Interviewer: The target is a DUF2835 domain-containing protein from Gilvimarinus.

Target sequence: MVVSLSISPEQLQRWYAGNVRDVLAYARDGRKVRFPVSVLRPHVTHRGVQGHYAIVFDASNRFQKLVKIG

Starting minibinder: SNNEGYSPEERKERERKRKELLKELEELEKKISGKTKEKAKKLISKLKKGDLSKEEIRRYAREFYRIWKDSKDEAILKFFVPVGEIALLQ

This is the structural model for those sequences.
Amino acid sequence: MVVSLSISPEQLQRWYAGNVRDVLAYARDGRKVRFPVSVLRPHVTHRGVQGHYAIVFDASNRFQKLVKIG
Amino acid sequence: SNNEGYSPEERKERERKRKELLKELEELEKKISGKTKEKAKKLISKLKKGDLSKEEIRRYAREFYRIWKDSKDEAILKFFVPVGEIALLQ
Repeated sequence: MVVSLSISPEQLQRWYAGNVRDVLAYARDGRKVRFPVSVLRPHVTHRGVQGHYAIVFDASNRFQKLVKIG
Repeated sequence: SNNEGYSPEERKERERKRKELLKELEELEKKISGKTKEKAKKLISKLKKGDLSKEEIRRYAREFYRIWKDSKDEAILKFFVPVGEIALLQ
């Protein structure tokens, strides 16, 4: 499953300096996907979090990580 | 922070994540220069002591975001994120 993210540095500030635990994003197929804000941390750049990411789930079908693909 | 909301397993995992985040902050601090580096060092020391409330940690995260807006130093932007995550673990 692939999500396209366009998260500004300002939005990151609102989430990480606020009380937000989860992010809602739309997958390429239109489905809504909820994942923890913590998984965004390795992907932060000066532009925030941008690009296309594969979603990796664990054996219990729980969100595990994002892998940048484009 | 109270223990009534967390099982022993949850508390152990949260402490492991907190230690990982503190280690990441130390590595990110090495990439920060000037006055902001000293602010980062002081914050890491305070976080290690565990004396800060959840809201106090969030205020520090917001301070580093504001510094980033002025300097555009990517290391500072990357630094405030694990600070905010430590607040979420509190």

Designer: All structures and binding effects here are inferred by computation, not observed.

Interviewer: The first step is K72R, in a binder loop, with no reliable starting pose to show what lysine touches. Which direction does predicted affinity move?

Designer: Nowhere much. Arginine keeps the positive charge and finds no lasting contact. The starting design remains the template, our best so far.

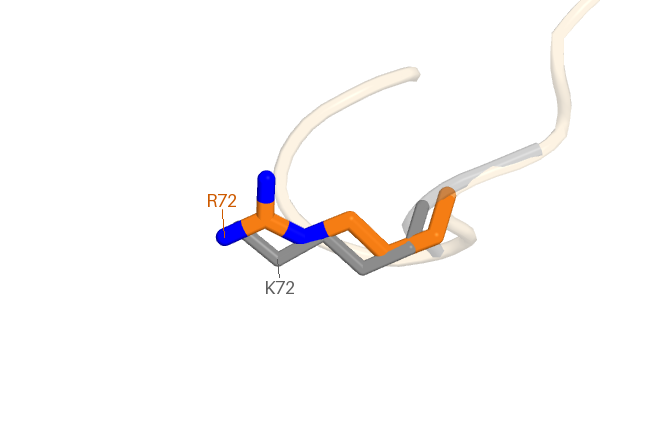
K72R, with no target residue near enough to draw; close-ups show old side chains gray, new ones orange and target residues blue. Dashes in these pictures mark polar contacts in a single prediction; the description keeps to bonds found in a majority of the models.

Interviewer: Assume R58E+F80K+E85D were introduced in binder helices 3 and 4, where the contacts are equally uncertain. Is binding predicted to drop?

Designer: Yes, it's predicted to drop. These reverse a charge, replace a ring with a charge and shorten an acid, but with no dependable pose I can't assign blame.

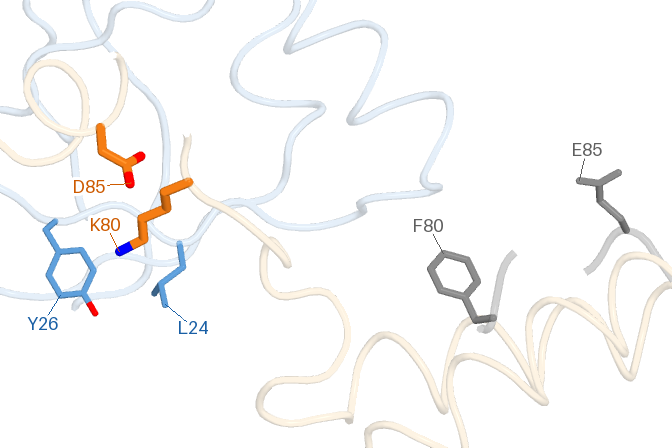
F80K and E85D with target L24 and Y26, the old binder overlaid on the new pose.

Interviewer: In the model, does A61F, at another helix 3 position without established contacts, tighten or loosen the complex?

Designer: Neither; the modelled binding is about the same. The added ring leaves the pose unresolved, so we keep alanine.

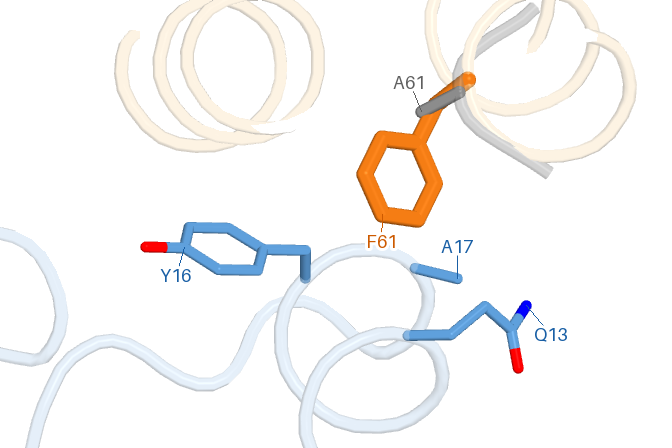
A61F with target Q13, Y16 and A17.

Interviewer: G84Y puts a ring on helix 4, where glycine has no known partner. Which way does predicted affinity go?

Designer: Upward, and a credible pose appears. Y84 hydrogen-bonds to the target's Q13 and rests against its Y16 and A17. Tyrosine offers a broad surface and a polar group where glycine has no side chain, which probably anchors the helix. This becomes the template.

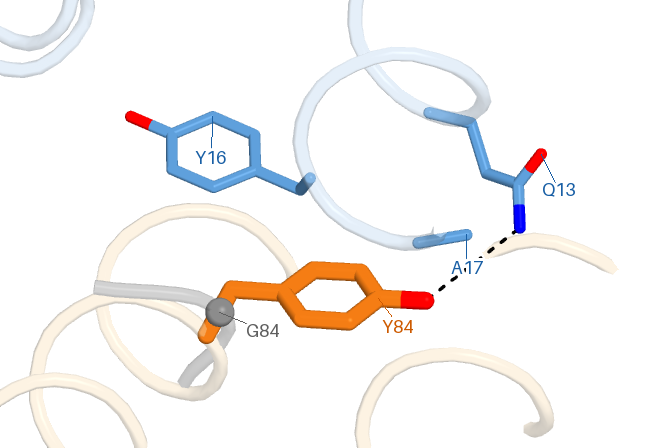
G84Y with target Q13, Y16 and A17.

Interviewer: Binder E24 forms a salt bridge with target R41, R62 grazes target Q13, and Y65 lies against target E10 and Q13. With E24K+R62F+Y65D, is binding predicted to drop?

Designer: Yes, it's predicted to drop sharply, and the pose becomes unreliable. Lysine would face the target's positive R41 and aspartate its negative E10. Repulsion is plausible, though no replacement is tested alone.

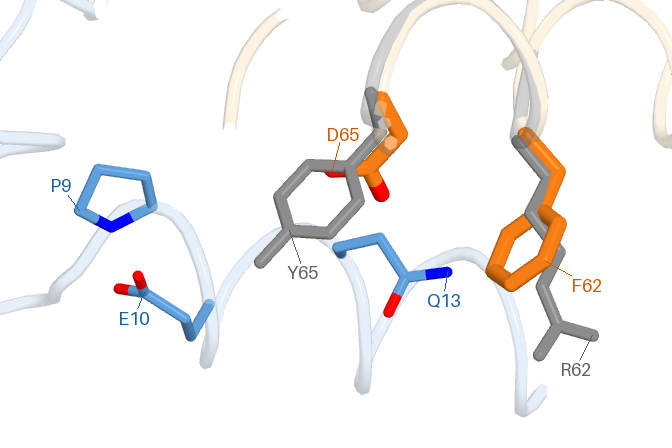
Y65D and R62F overlaid on the earlier pose, with target P9, E10 and Q13.

Interviewer: L88, on binder helix 4, leans on target Y16. Does L88F tighten or loosen the modelled complex?

Designer: It tightens it. F88 keeps target Y16 and also reaches N19 and R21 in the adjoining target loop. The larger, flat ring seems to cover surface that leucine misses. We carry it forward.

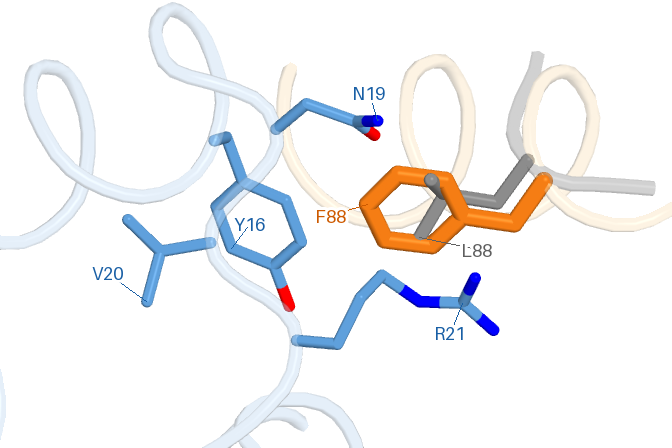
L88F with target Y16, N19, V20 and R21.

Interviewer: Nearby, binder E85 hydrogen-bonds to target Y16 and presses against both it and S38. Where does predicted affinity move with E85Q?

Designer: Steeply downward, with no trustworthy pose left. Glutamine is almost the same size but neutral, so the charge probably matters. A carboxylate is a stronger hydrogen-bond acceptor and suits a patch flanked by the target's R21 and R41.

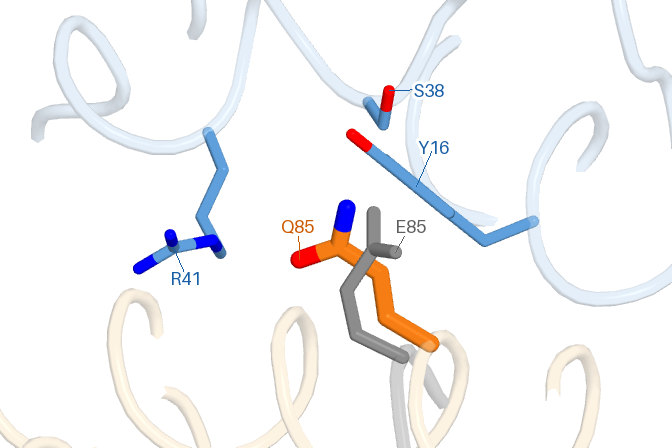
E85Q with target Y16, S38 and R41.

Interviewer: L77, also on helix 4, sits against target P9, V44 and H46. Assume L77M were introduced. Is binding expected to drop?

Designer: Yes, it's expected to drop. Methionine keeps target P9 and V44 but loses H46, and binder E74 loses its backbone hydrogen bond and packing there. Binder W68 gains contact with that histidine, and R58 with target A17, apparently without compensating. In these surroundings, leucine stays.

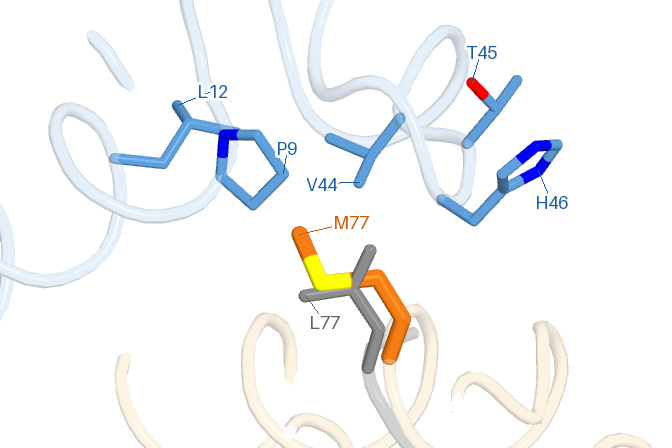
L77M with target P9, L12, V44, T45 and H46.

Interviewer: Binder K69 and K72 have no stable partners, while P82 in helix 4 contacts target R41. What does K69R+K72R+P82T do to the modelled complex?

Designer: It tightens the complex, and all three enter the template. R72 forms a salt bridge with target E10, R69 stays unengaged, and T82 only brushes target R41. The bridge may help, as may removing a proline from a helix, but their effects aren't separated.

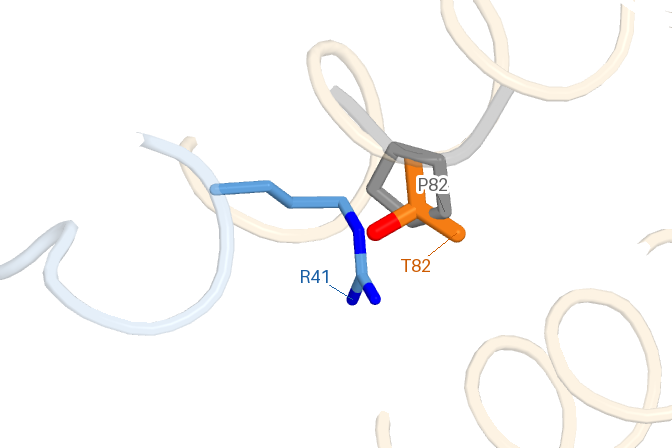
P82T with target R41.

Interviewer: Next, I67S+R72K+L77M. Binder I67 has no persistent target contact, R72 has that bridge, and L77 still meets target P9, V44 and H46. Which direction does predicted affinity move?

Designer: Downward. K72 loses the bridge and just skims target H46, M77 trades that histidine for target L12, and binder E74 again loses its backbone hydrogen bond. S67 makes no lasting contact, though losing isoleucine could weaken the binder's own packing. Any of these could contribute.

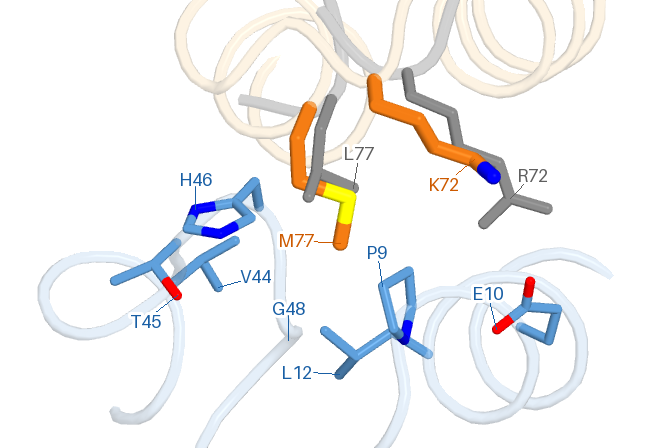
L77M and R72K with target P9, E10, L12, V44, T45 and H46.

Interviewer: Binder L21 and E24, on helix 1, engage target R41, while E85 meets target Y16, S38 and R41. With L21V+E24Q+E85K, is binding predicted to drop?

Designer: Yes, a large drop is predicted, and the pose is no longer dependable. Two acids near the target's arginine disappear, one turning positive. That fits the earlier sensitivity at binder position 85, without isolating it.

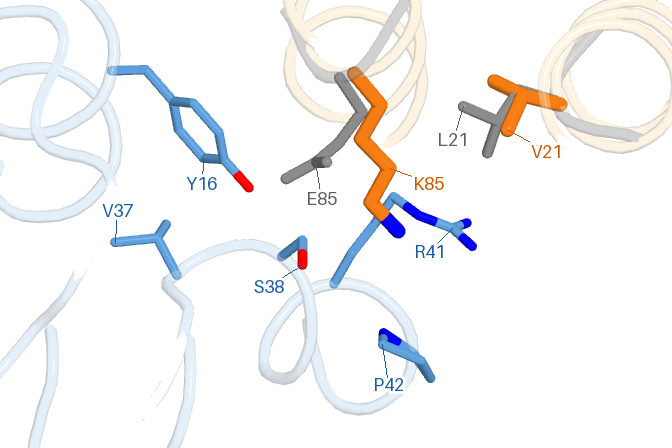
E85K and L21V overlaid on the earlier pose, with target Y16, S38 and R41.

Interviewer: Binder E74, on helix 4, lies against target T45 and H46 and hydrogen-bonds to the histidine's backbone and side chain. Does E74D tighten or loosen the modelled complex?

Designer: It loosens it considerably. Aspartate keeps the hydrogen bonds but loses target T45. Elsewhere, binder Y84 loses packing against target Q13, and binder K54 approaches the like-charged target R21. The shorter acid may shift the binder, though these changes hardly explain so large a loss.

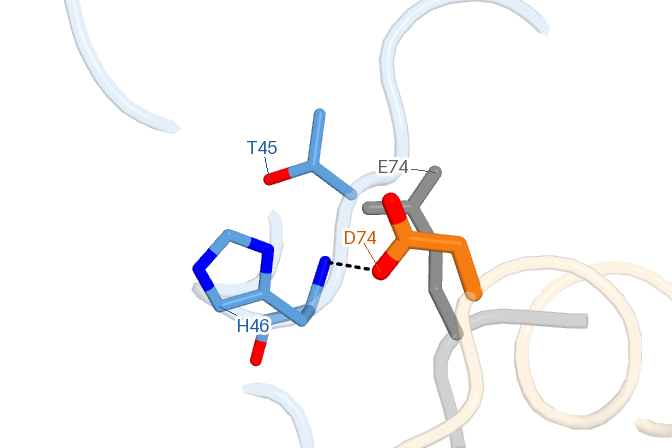
E74D with target T45 and H46.

Interviewer: W68, on binder helix 3, covers target P9 and E10; E74 and L77 hold the target's V44 to H46 loop. Where does predicted affinity move with W68G+E74D+L77M?

Designer: Strongly upward, giving a new template. G68 has no lasting contact, D74 touches target T45 and hydrogen-bonds to H46, and M77 meets target P9, T45 and H46. Binder Y65 gains target P9, while binder R72 gives up its salt bridge to rest on target H46.

E74D and L77M are each predicted to hurt alone. Removing the bulky tryptophan may let them settle differently, but W68G is never tried alone, so the credit belongs to the combination.

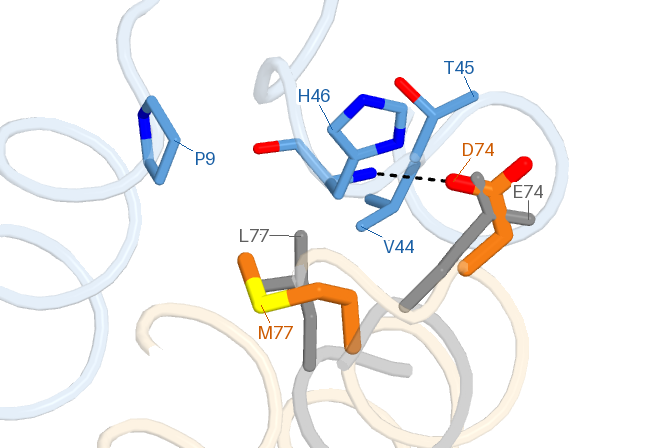
L77M and E74D with target P9, V44, T45 and H46.

Interviewer: Assume D74Y were introduced, replacing that acid beside target T45 and H46. Is binding predicted to drop?

Designer: Yes, predicted to drop. Tyrosine still touches target T45 but loses the hydrogen bonds to H46, and a new one from binder K78 to the backbone of target P42 doesn't make up for it. The ring seems a poor substitute for a compact acceptor.

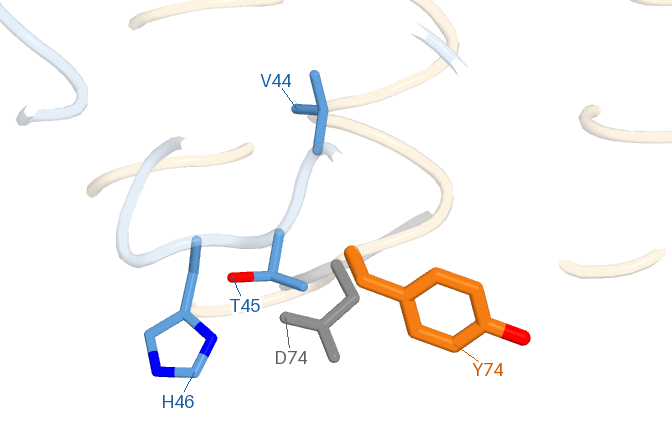
D74Y with target V44, T45 and H46.

Interviewer: Binder R58 hydrogen-bonds to target N19 and the backbone of Y16 and A17. Binder Y65 contacts target P9 and Q13, and K78 meets target P42 and V44, bonding to the valine's backbone. Does R58G+Y65F+K78R tighten or loosen the modelled complex?

Designer: It loosens it. G58 loses those contacts, F65 keeps its packing and adds target E10, and R78 moves its hydrogen bond to the backbone of target R41. Binder R69 gains a salt bridge to target E10, but binder E85 loses one to target R21. I suspect the missing R58 bonds, though this step can't establish that.

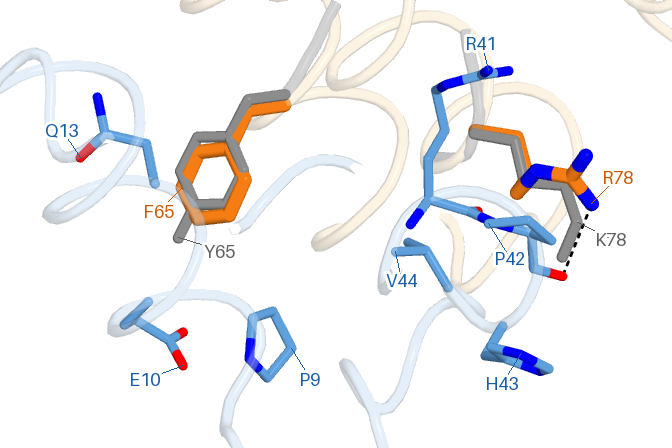
K78R and Y65F with target P9, E10, Q13, R41, P42 and V44.

Interviewer: Binder R72 now rests on target H46. Which direction does predicted affinity move with R72K alone?

Designer: It stays about level. Lysine makes the same contact, so arginine's particular head group seems unnecessary here. The template keeps R72.

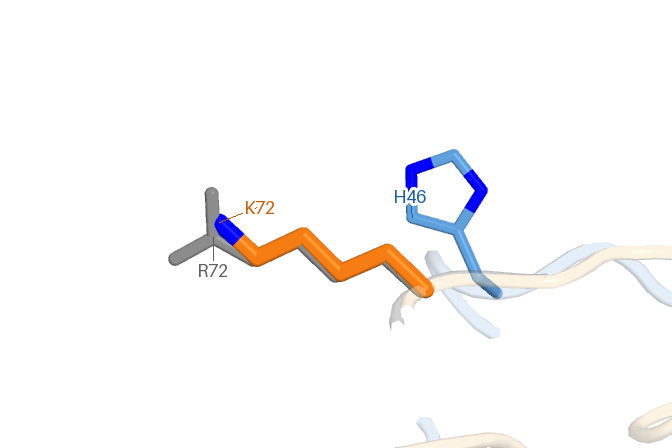
R72K with target H46.

Interviewer: And with R72N, which removes the charge beside that histidine, is binding predicted to drop?

Designer: No, it's predicted to stay roughly level. Asparagine also lies against target H46, suggesting that neither length nor charge matters much here in this template, which we leave unchanged.

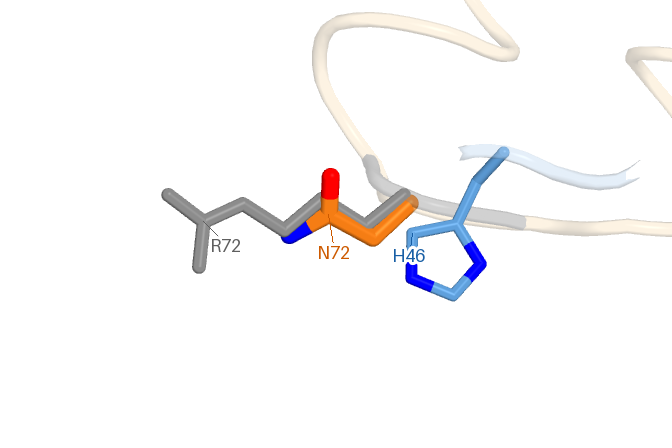
R72N with target H46.

Interviewer: Binder E24 pairs with target R41, F80 touches target Q13, and Y84 engages target Q13, Y16 and A17. How does the modelled complex respond to E24D+F80M+Y84V?

Designer: It loosens greatly. D24 keeps the salt bridge, but M80 loses contact and V84 retains only target Y16. Binder R58 also loses target A17, and binder E85 its bridge to target R21. Removing both rings is the likelier cause, consistent with the predicted gain from G84Y.

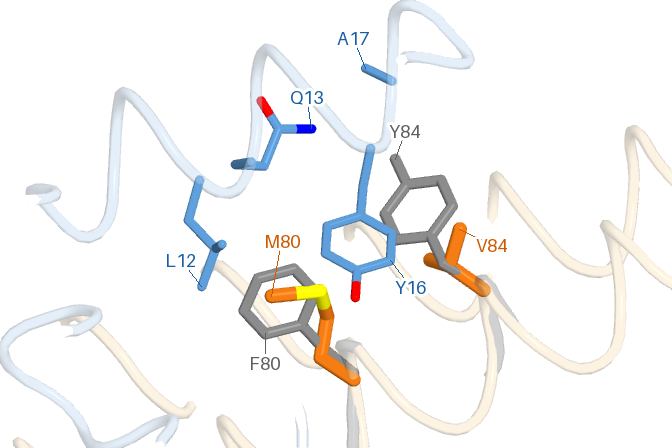
Y84V and F80M with target L12, Q13, Y16 and A17.

Interviewer: Binder M77 meets target P9, T45 and H46, T82 touches target R41, and E85 engages target Y16, S38 and R21. Which way does predicted affinity go with M77Q+T82W+E85K?

Designer: Far downward, leaving no convincing pose. Lysine between the target's arginines is a likely problem, but a polar side chain at binder position 77 or extra bulk at 82 could also contribute.

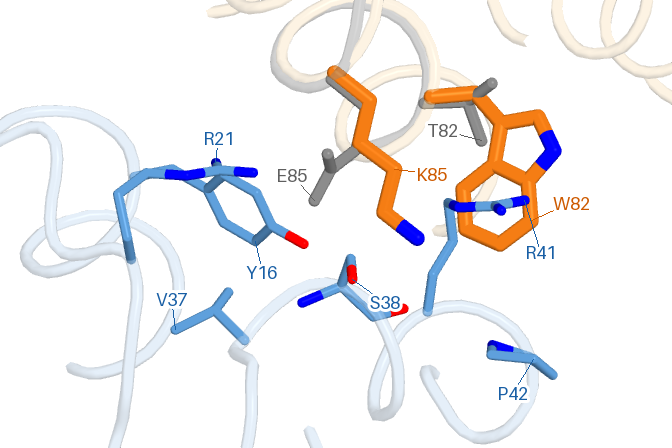
E85K and T82W overlaid on the earlier pose, with target Y16, R21, S38 and R41.

Interviewer: Which design comes out best overall?

Designer: The template carrying W68G+K69R+K72R+E74D+L77M+P82T+G84Y+L88F. Its modelled interface is confident, and it's predicted to bind far better than the start.

Final sequence: SNNEGYSPEERKERERKRKELLKELEELEKKISGKTKEKAKKLISKLKKGDLSKEEIRRYAREFYRIGRDSRDDAIMKFFVTVYEIAFLQ

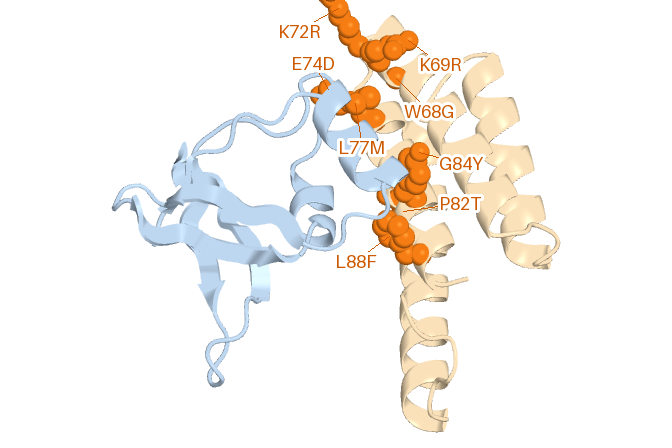
The final complex, with the target pale blue, the binder pale orange and side chains that differ from the start as orange spheres.

Interviewer: So what does this target want from a binder?

Designer: The predictions favor an interface carried mainly by binder helix 4. Around target Y16, they favor aromatic Y84 and F88, with the acid E85 bonding to that tyrosine and pairing with target R21. Binder V81 adds nonpolar packing against target L12, Y16, R41 and V44, though it's never varied.

At the target's V44 to H46 loop, they favor a hydrogen-bonding acid at binder position 74 and a hydrophobic side chain at 77: glutamate and leucine alongside W68, or, better, aspartate and methionine alongside G68. Binder E24, R58, Y65, K78 and F80 supply supporting contacts but change only in groups, so their individual value is less certain. Binder position 72 finally tolerates arginine, lysine or asparagine.

The predictions argue against neutralizing or reversing the acids facing the target's arginines, removing the rings at binder positions 80 and 84 together, putting tyrosine at 74, or shortening that acid without its accompanying replacements.